Shaping a minibinder against methylated-DNA--protein-cysteine methyltransferase

The surface this binder covers is made of helices and neighbouring loops, where lysine and arginine side chains lie beside a hydrophobic patch. It belongs to the DNA repair protein methylated-DNA--protein-cysteine methyltransferase. The structures and outcomes here are all computed predictions, with no measured affinity behind them.

Target sequence: MKSIFFYETSIGKIGIAEEGNAITNLYFHGEDVPEDAVVNETELLKEAGRQLQEYLAGERKEFDLPLSPVGTEFMQRVWDALCEIPYGETRCYQEIAQRIGNPKASRAVGLANNRNPIPIYIPCHRIIGKNGKLTGFRSGLGLKERLLELEEQHKDL

Starting binder sequence: MTRRQRRELRRLQRRLRELEAIRDVLIEMVKRDSTNLEIWRALERTINKIQRVDNALEALMEEIRRQ

The binder has 67 residues and two helices joined by a loop. Its first helix lies along the target's Arg107 and Leu111, and its loop reaches Arg115. Its second helix runs past the target's Met75, Thr72 and Phe74 toward Asn102 and Lys104. Each design is made from the running best and compared with it, beginning with this starting sequence.

What does Asp54Glu do in the binder's second helix? It is predicted to destabilize the complex. Asp54 rests against the target's Lys104, but with glutamate the binder has no reliable modelled position. The charge is unchanged, so the extra length may be the difficulty. The starting design stays the running best.

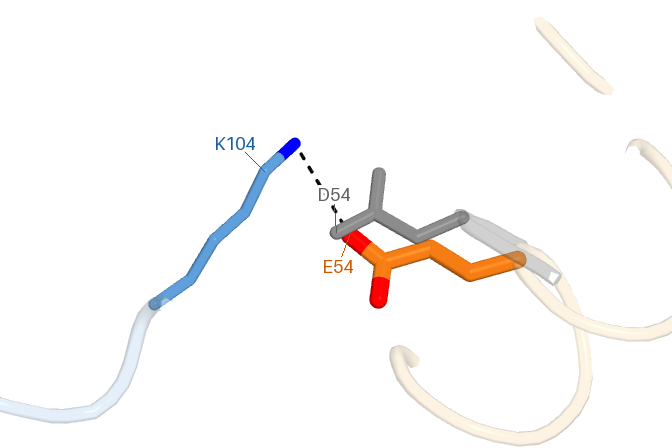
Asp54Glu beside the target's Lys104, with the old side chain in gray, the new one in orange and target residues in blue. Dashes in these pictures mark polar contacts in a single prediction; the text counts only contacts that most of the models share.

How do Leu37Val and Asn48Ile fare together in the same helix? The pair is predicted to destabilize the complex and is dropped. Leu37 only grazes the target's Thr72 and Met75, as Asn48 does Asn102. The variant cannot be placed with confidence, which such light contacts do not explain.

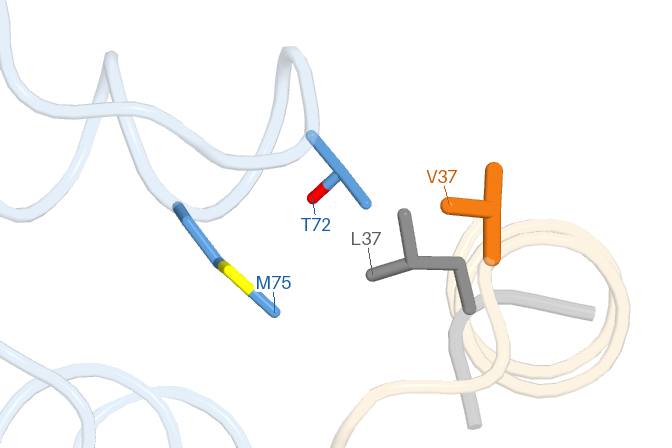
Leu37Val with the target's Thr72 and Met75.

What comes of Arg23Glu in the first helix? This mutation is predicted to stabilize the complex and joins the running best. Arg23 holds a positive charge close to the target's Arg107, whereas glutamate forms a salt bridge with it. Turning repulsion into attraction is the likely reason for the gain.

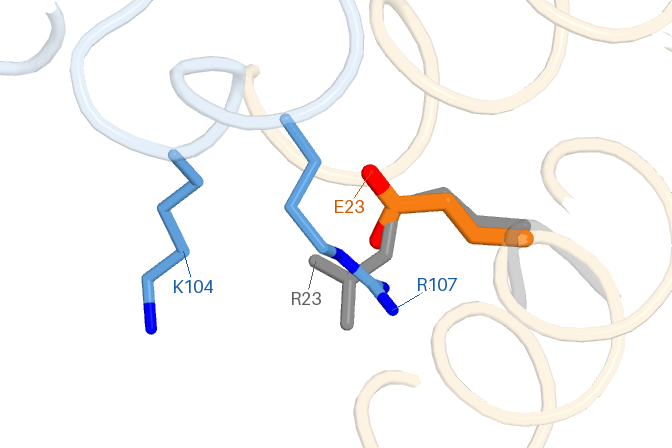
Arg23Glu with the target's Lys104 and Arg107.

And Leu16Met, earlier in that helix? The prediction is a more stable complex, so Met16 is carried forward. Neither leucine nor the more flexible methionine keeps a steady contact with the target, and the interface offers no explanation.

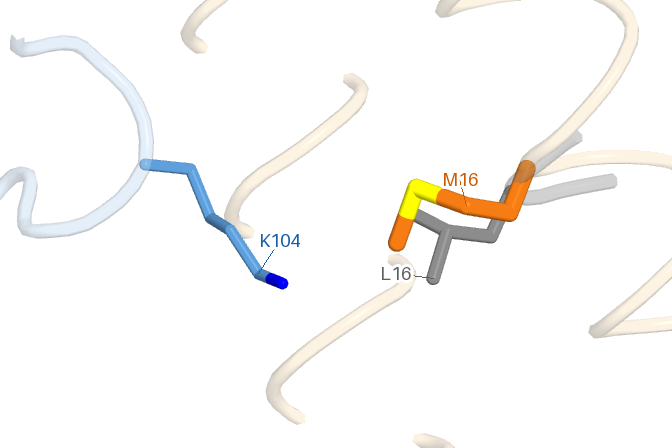
Leu16Met, with the target's Lys104 drawn.

What happens when Glu44Ile, Ile47Leu and Asp54Trp are combined in the second helix? They are predicted to destabilize the complex greatly, and none is kept. In the running best, Glu44 hydrogen-bonds to the target's Thr72 and leans on Phe74, Ile47 meets Ala105, and Asp54 meets Lys104. No dependable binding arrangement emerges for the variant. Isoleucine's side chain cannot make that hydrogen bond and tryptophan adds much bulk, but their effects cannot be separated.

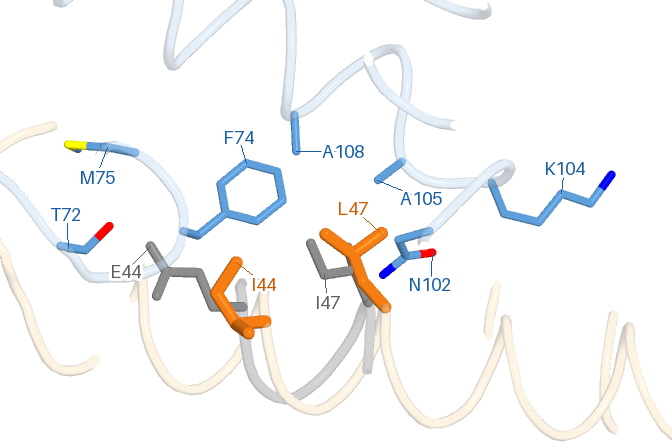
Ile47Leu and Glu44Ile among the target's Thr72, Phe74, Met75, Asn102, Lys104, Ala105 and Ala108.

What is the effect of Val30Leu in the first helix? It is predicted to destabilize the complex, so valine stays. Both side chains touch the target's Leu111, but with leucine the binder's neighbouring Lys31 loses its own contact there. The longer side chain may crowd a spot that valine already fills.

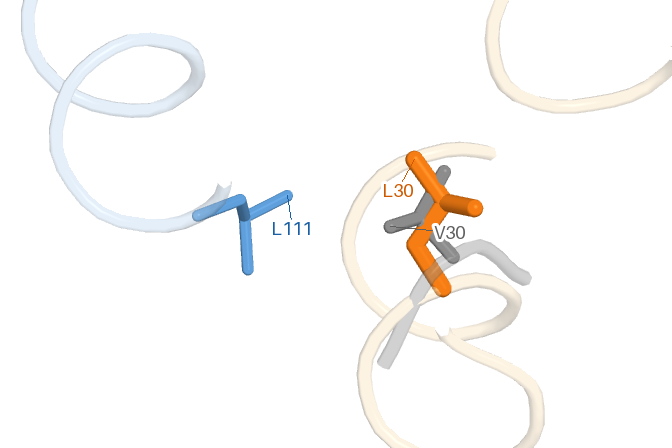
Val30Leu beside the target's Leu111.

What about Gln51Asn with Asp54Asn in the second helix? Together they are predicted to stabilize the complex, and both enter the running best. Gln51 lies against the target's Asn102 and Pro103. The shorter Asn51 keeps Asn102, gives up Pro103 and hydrogen-bonds to the backbone of Gly101, while Asn54 touches Lys104 as aspartate did. The new bond is a plausible source of the gain, though neither mutation is tried alone.

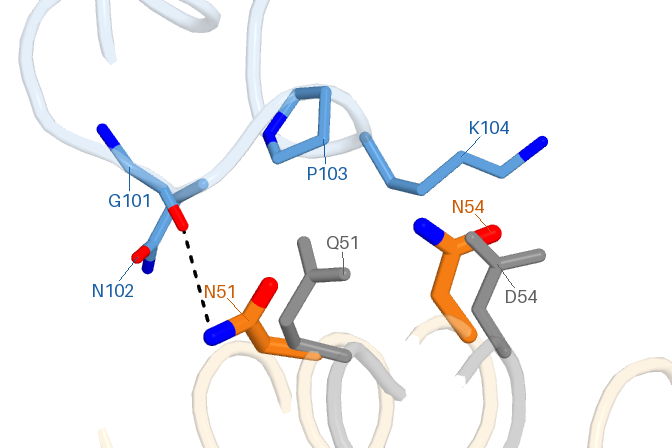
Gln51Asn and Asp54Asn with the target's Gly101, Asn102, Pro103 and Lys104.

How does the first helix respond to Ile27Phe? The mutation is predicted to destabilize the complex severely and is discarded. Like isoleucine, phenylalanine sits against the target's Arg107 and Leu111. Elsewhere, however, the binder's Lys31 parts from Leu111 and its Ile47 from Ala105. The ring may act as a wedge, disturbing both helices.

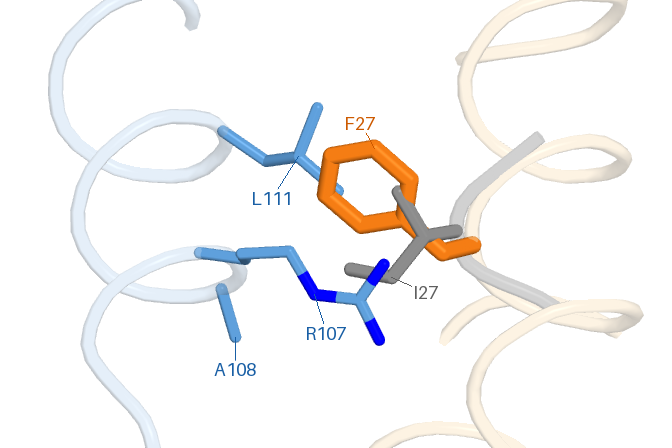
Ile27Phe with the target's Arg107, Ala108 and Leu111.

What do Ile27Leu and Glu44Phe do, one in each helix? A large destabilization is predicted, leaving the running best unchanged. Ile27 contacts the target's Arg107 and Leu111, and Glu44 contacts Thr72 and Phe74, but the variant's placement is too uncertain to read new contacts. Leucine alters the shape at position 27 and phenylalanine cannot supply the side-chain hydrogen bond to Thr72, so either or both could be responsible.

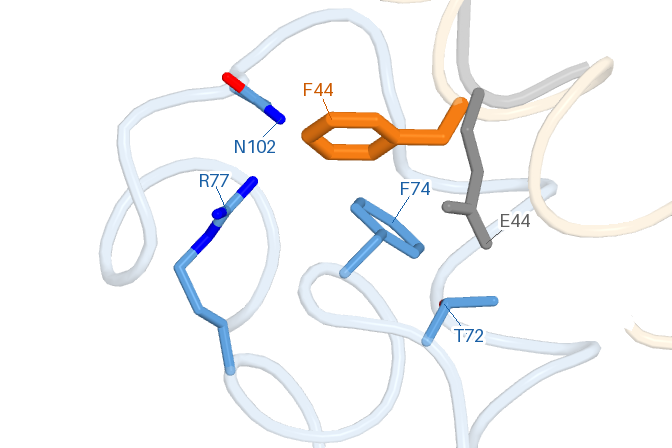
Glu44Phe with the target's Thr72, Phe74, Arg77 and Asn102.

How does the complex take Ser34Met in the loop, with Glu44Asp and Ile47Val in the second helix? The three are predicted to stabilize it and are all carried forward. Met34 keeps serine's backbone hydrogen bond to the target's Arg115 and adds contacts with Leu111, Asn114 and Arg115. Asp44 retains glutamate's contacts with Thr72 and Phe74 and gains a hydrogen bond to the Phe74 backbone. Val47 touches Phe74, where isoleucine touched Ala105 and Ala108.

Elsewhere, the binder's Glu20 gains a salt bridge with the target's Lys104, and its Trp40 reaches Arg115. Shorter side chains may let the helix settle while methionine covers more surface, but the credit belongs to the group.

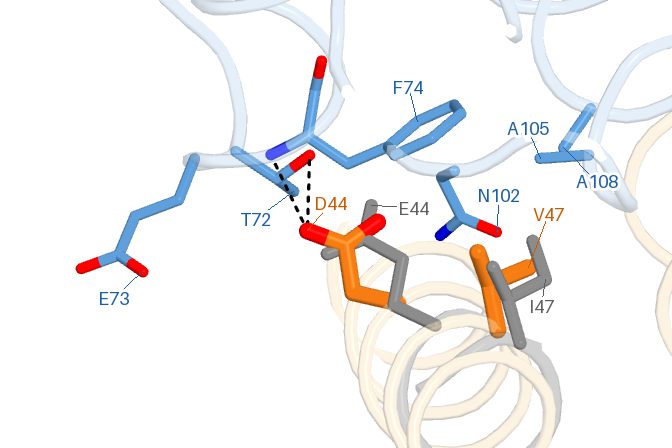
Glu44Asp and Ile47Val with the target's Thr72, Glu73, Phe74, Asn102, Ala105 and Ala108.

What follows from Glu20Tyr in the first helix, with Asp44Glu and Asn54Ala in the second? This design is predicted to destabilize the complex and is set aside. Tyr20 loses the salt bridge, only brushing the target's Lys104 and Arg107. Glu44 keeps Thr72 and Phe74 but lacks the backbone hydrogen bond, and Ala54 still meets Lys104.

The binder's Val47 also moves from Phe74 to Ala105, and its Asn51 loses the bond to Gly101. Leu43 gains contact with the target's Ala108 and Asn48 bonds to Asn102, apparently too little to offset the losses.

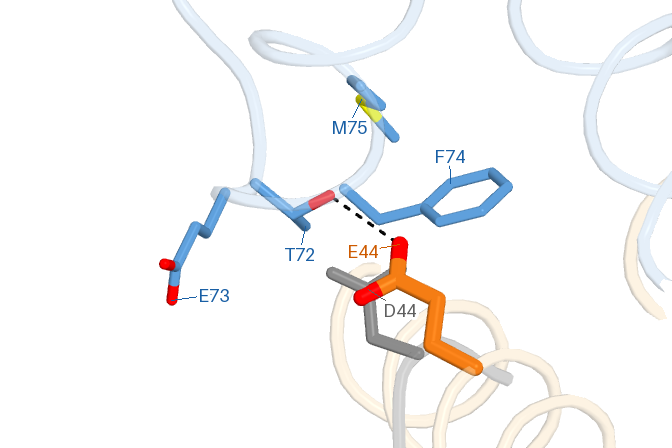
Asp44Glu with the target's Thr72, Glu73, Phe74 and Met75.

Where does Ile22Val in the first helix lead? Predicted stability is about the same, and the running best keeps isoleucine. Neither side chain makes lasting contact with the target, which fits the result. A hydrogen bond appears between the binder's Asn48 and the target's Arg77, without evident benefit.

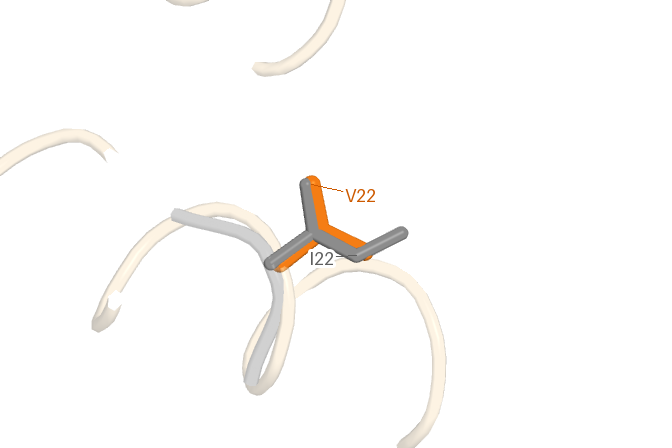
Ile22Val, with no target residue close enough to be drawn.

What results from Glu23Tyr in the first helix, plus Trp40Leu and Val47Ile in the second? They are predicted to destabilize the complex sharply and are not adopted. Beforehand, Glu23 pairs with the target's Arg107, Val47 touches Phe74, and Trp40 spans Met75, Leu111, Ala112 and Arg115. Afterwards, the binder finds no convincing place on the target. Losing a charge and a broad ring at once is a likely cause, though the share of each is unknown.

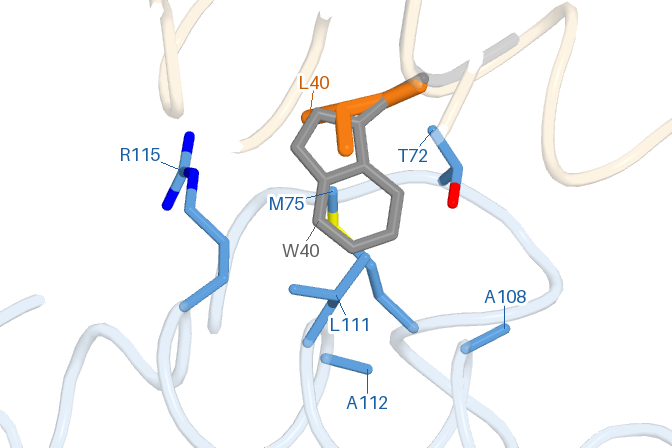
Trp40Leu, with the variant laid onto the earlier design's pose, among the target's Thr72, Met75, Ala108, Leu111, Ala112 and Arg115.

How about Lys31Tyr in the first helix, with Leu37Ile and Leu43Ile in the second? The complex is predicted to be far less stable, so all three are dropped. Tyr31 touches the target's Leu111 as lysine does. The faint contacts of position 37 shrink from Thr72, Met75 and Arg115 to Thr72, and those of position 43 from Ala108 and Leu111 to Ala108. The binder's Glu20 also loses its salt bridge to Lys104, and its Met34 leaves Asn114. The binder may have shifted, but no single mutation can be blamed.

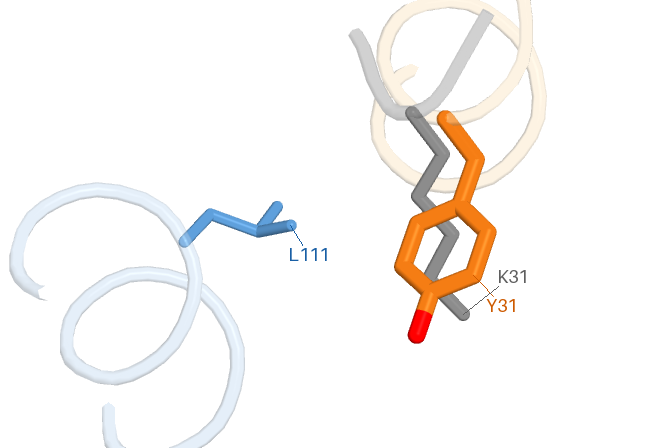
Lys31Tyr beside the target's Leu111.

What do Glu20Gln, Met34Tyr and Asn54Trp do across both helices and the loop? They are predicted to destabilize the complex markedly, and the running best stands. Neutral Gln20 trades the salt bridge for glancing contact with the target's Lys104 and Arg107. Tyr34 keeps Leu111, Asn114 and the backbone hydrogen bond to Arg115, but no longer lies against that arginine. Trp54 touches Pro103 as well as Lys104. The added aromatic surface seems not to repay what is lost.

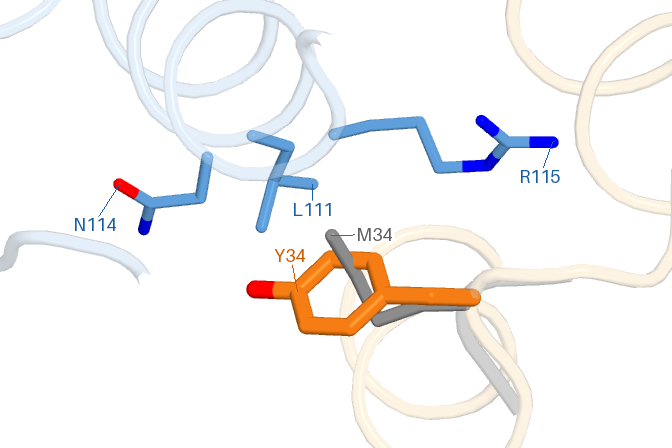
Met34Tyr with the target's Leu111, Asn114 and Arg115.

What does Arg14Ala do in the first helix? It leaves predicted stability essentially unchanged and is not carried forward. Neither arginine nor alanine has a steady contact with the target, so the lost charge probably matters little to the interface.

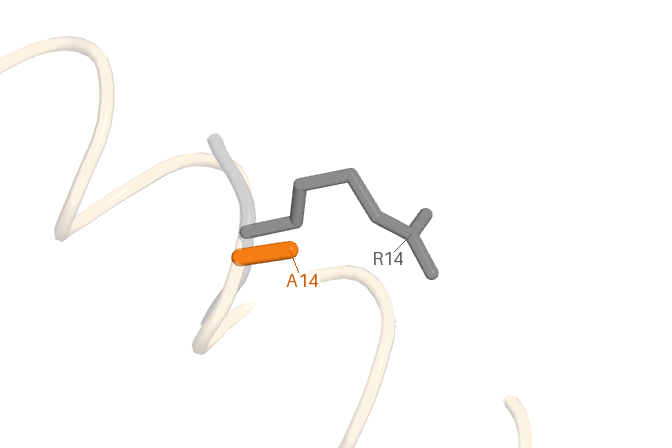
Arg14Ala, with no target residue near enough to be drawn.

Which design is best overall? It is the one carrying Leu16Met, Arg23Glu, Ser34Met, Glu44Asp, Ile47Val, Gln51Asn and Asp54Asn. Its complex is predicted to be far more stable than the starting one, and its interface is modelled with confidence.

Final binder sequence: MTRRQRRELRRLQRRMRELEAIEDVLIEMVKRDMTNLEIWRALDRTVNKINRVNNALEALMEEIRRQ

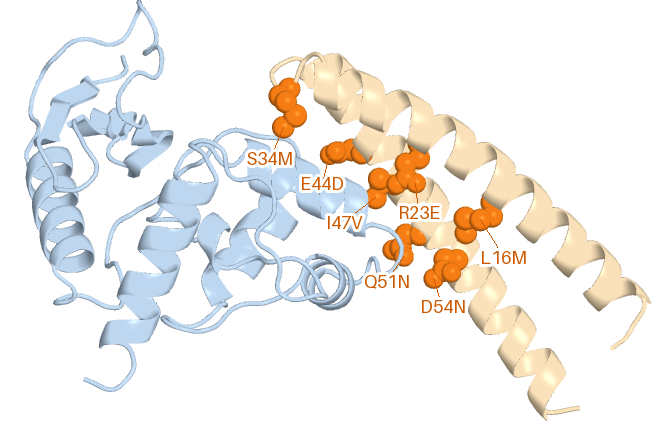
The whole final complex, with the target in pale blue, the binder in pale orange and the side chains that differ from the start as orange spheres.

What does this target want from a binder? The predictions favor acidic side chains on the first helix, with Glu20 facing the target's Lys104, and Glu23 and Asp24 facing Arg107. Around the target's Leu111, they favor compact, branched Ile27 and Val30, the long chain of Lys31, flexible Met34 and the broad ring of Trp40.

Along the second helix, they favor short polar residues that reach the target's backbone, with Asp44 at Thr72 and Phe74, and Asn51 at Gly101. Small, hydrophobic Val47 meets Phe74, while Ile50 and Asn54 flank Lys104. Many of these preferences rest on grouped mutations, and Asp24 and Ile50 are never varied.

The clearest things to avoid, each seen in a single mutation, are a positive charge at binder position 23, extra bulk at 27 or 30, and glutamate at 54. With less certainty, the predictions also argue against removing the charge at 20, shrinking Trp40, or putting a hydrophobic side chain at 44.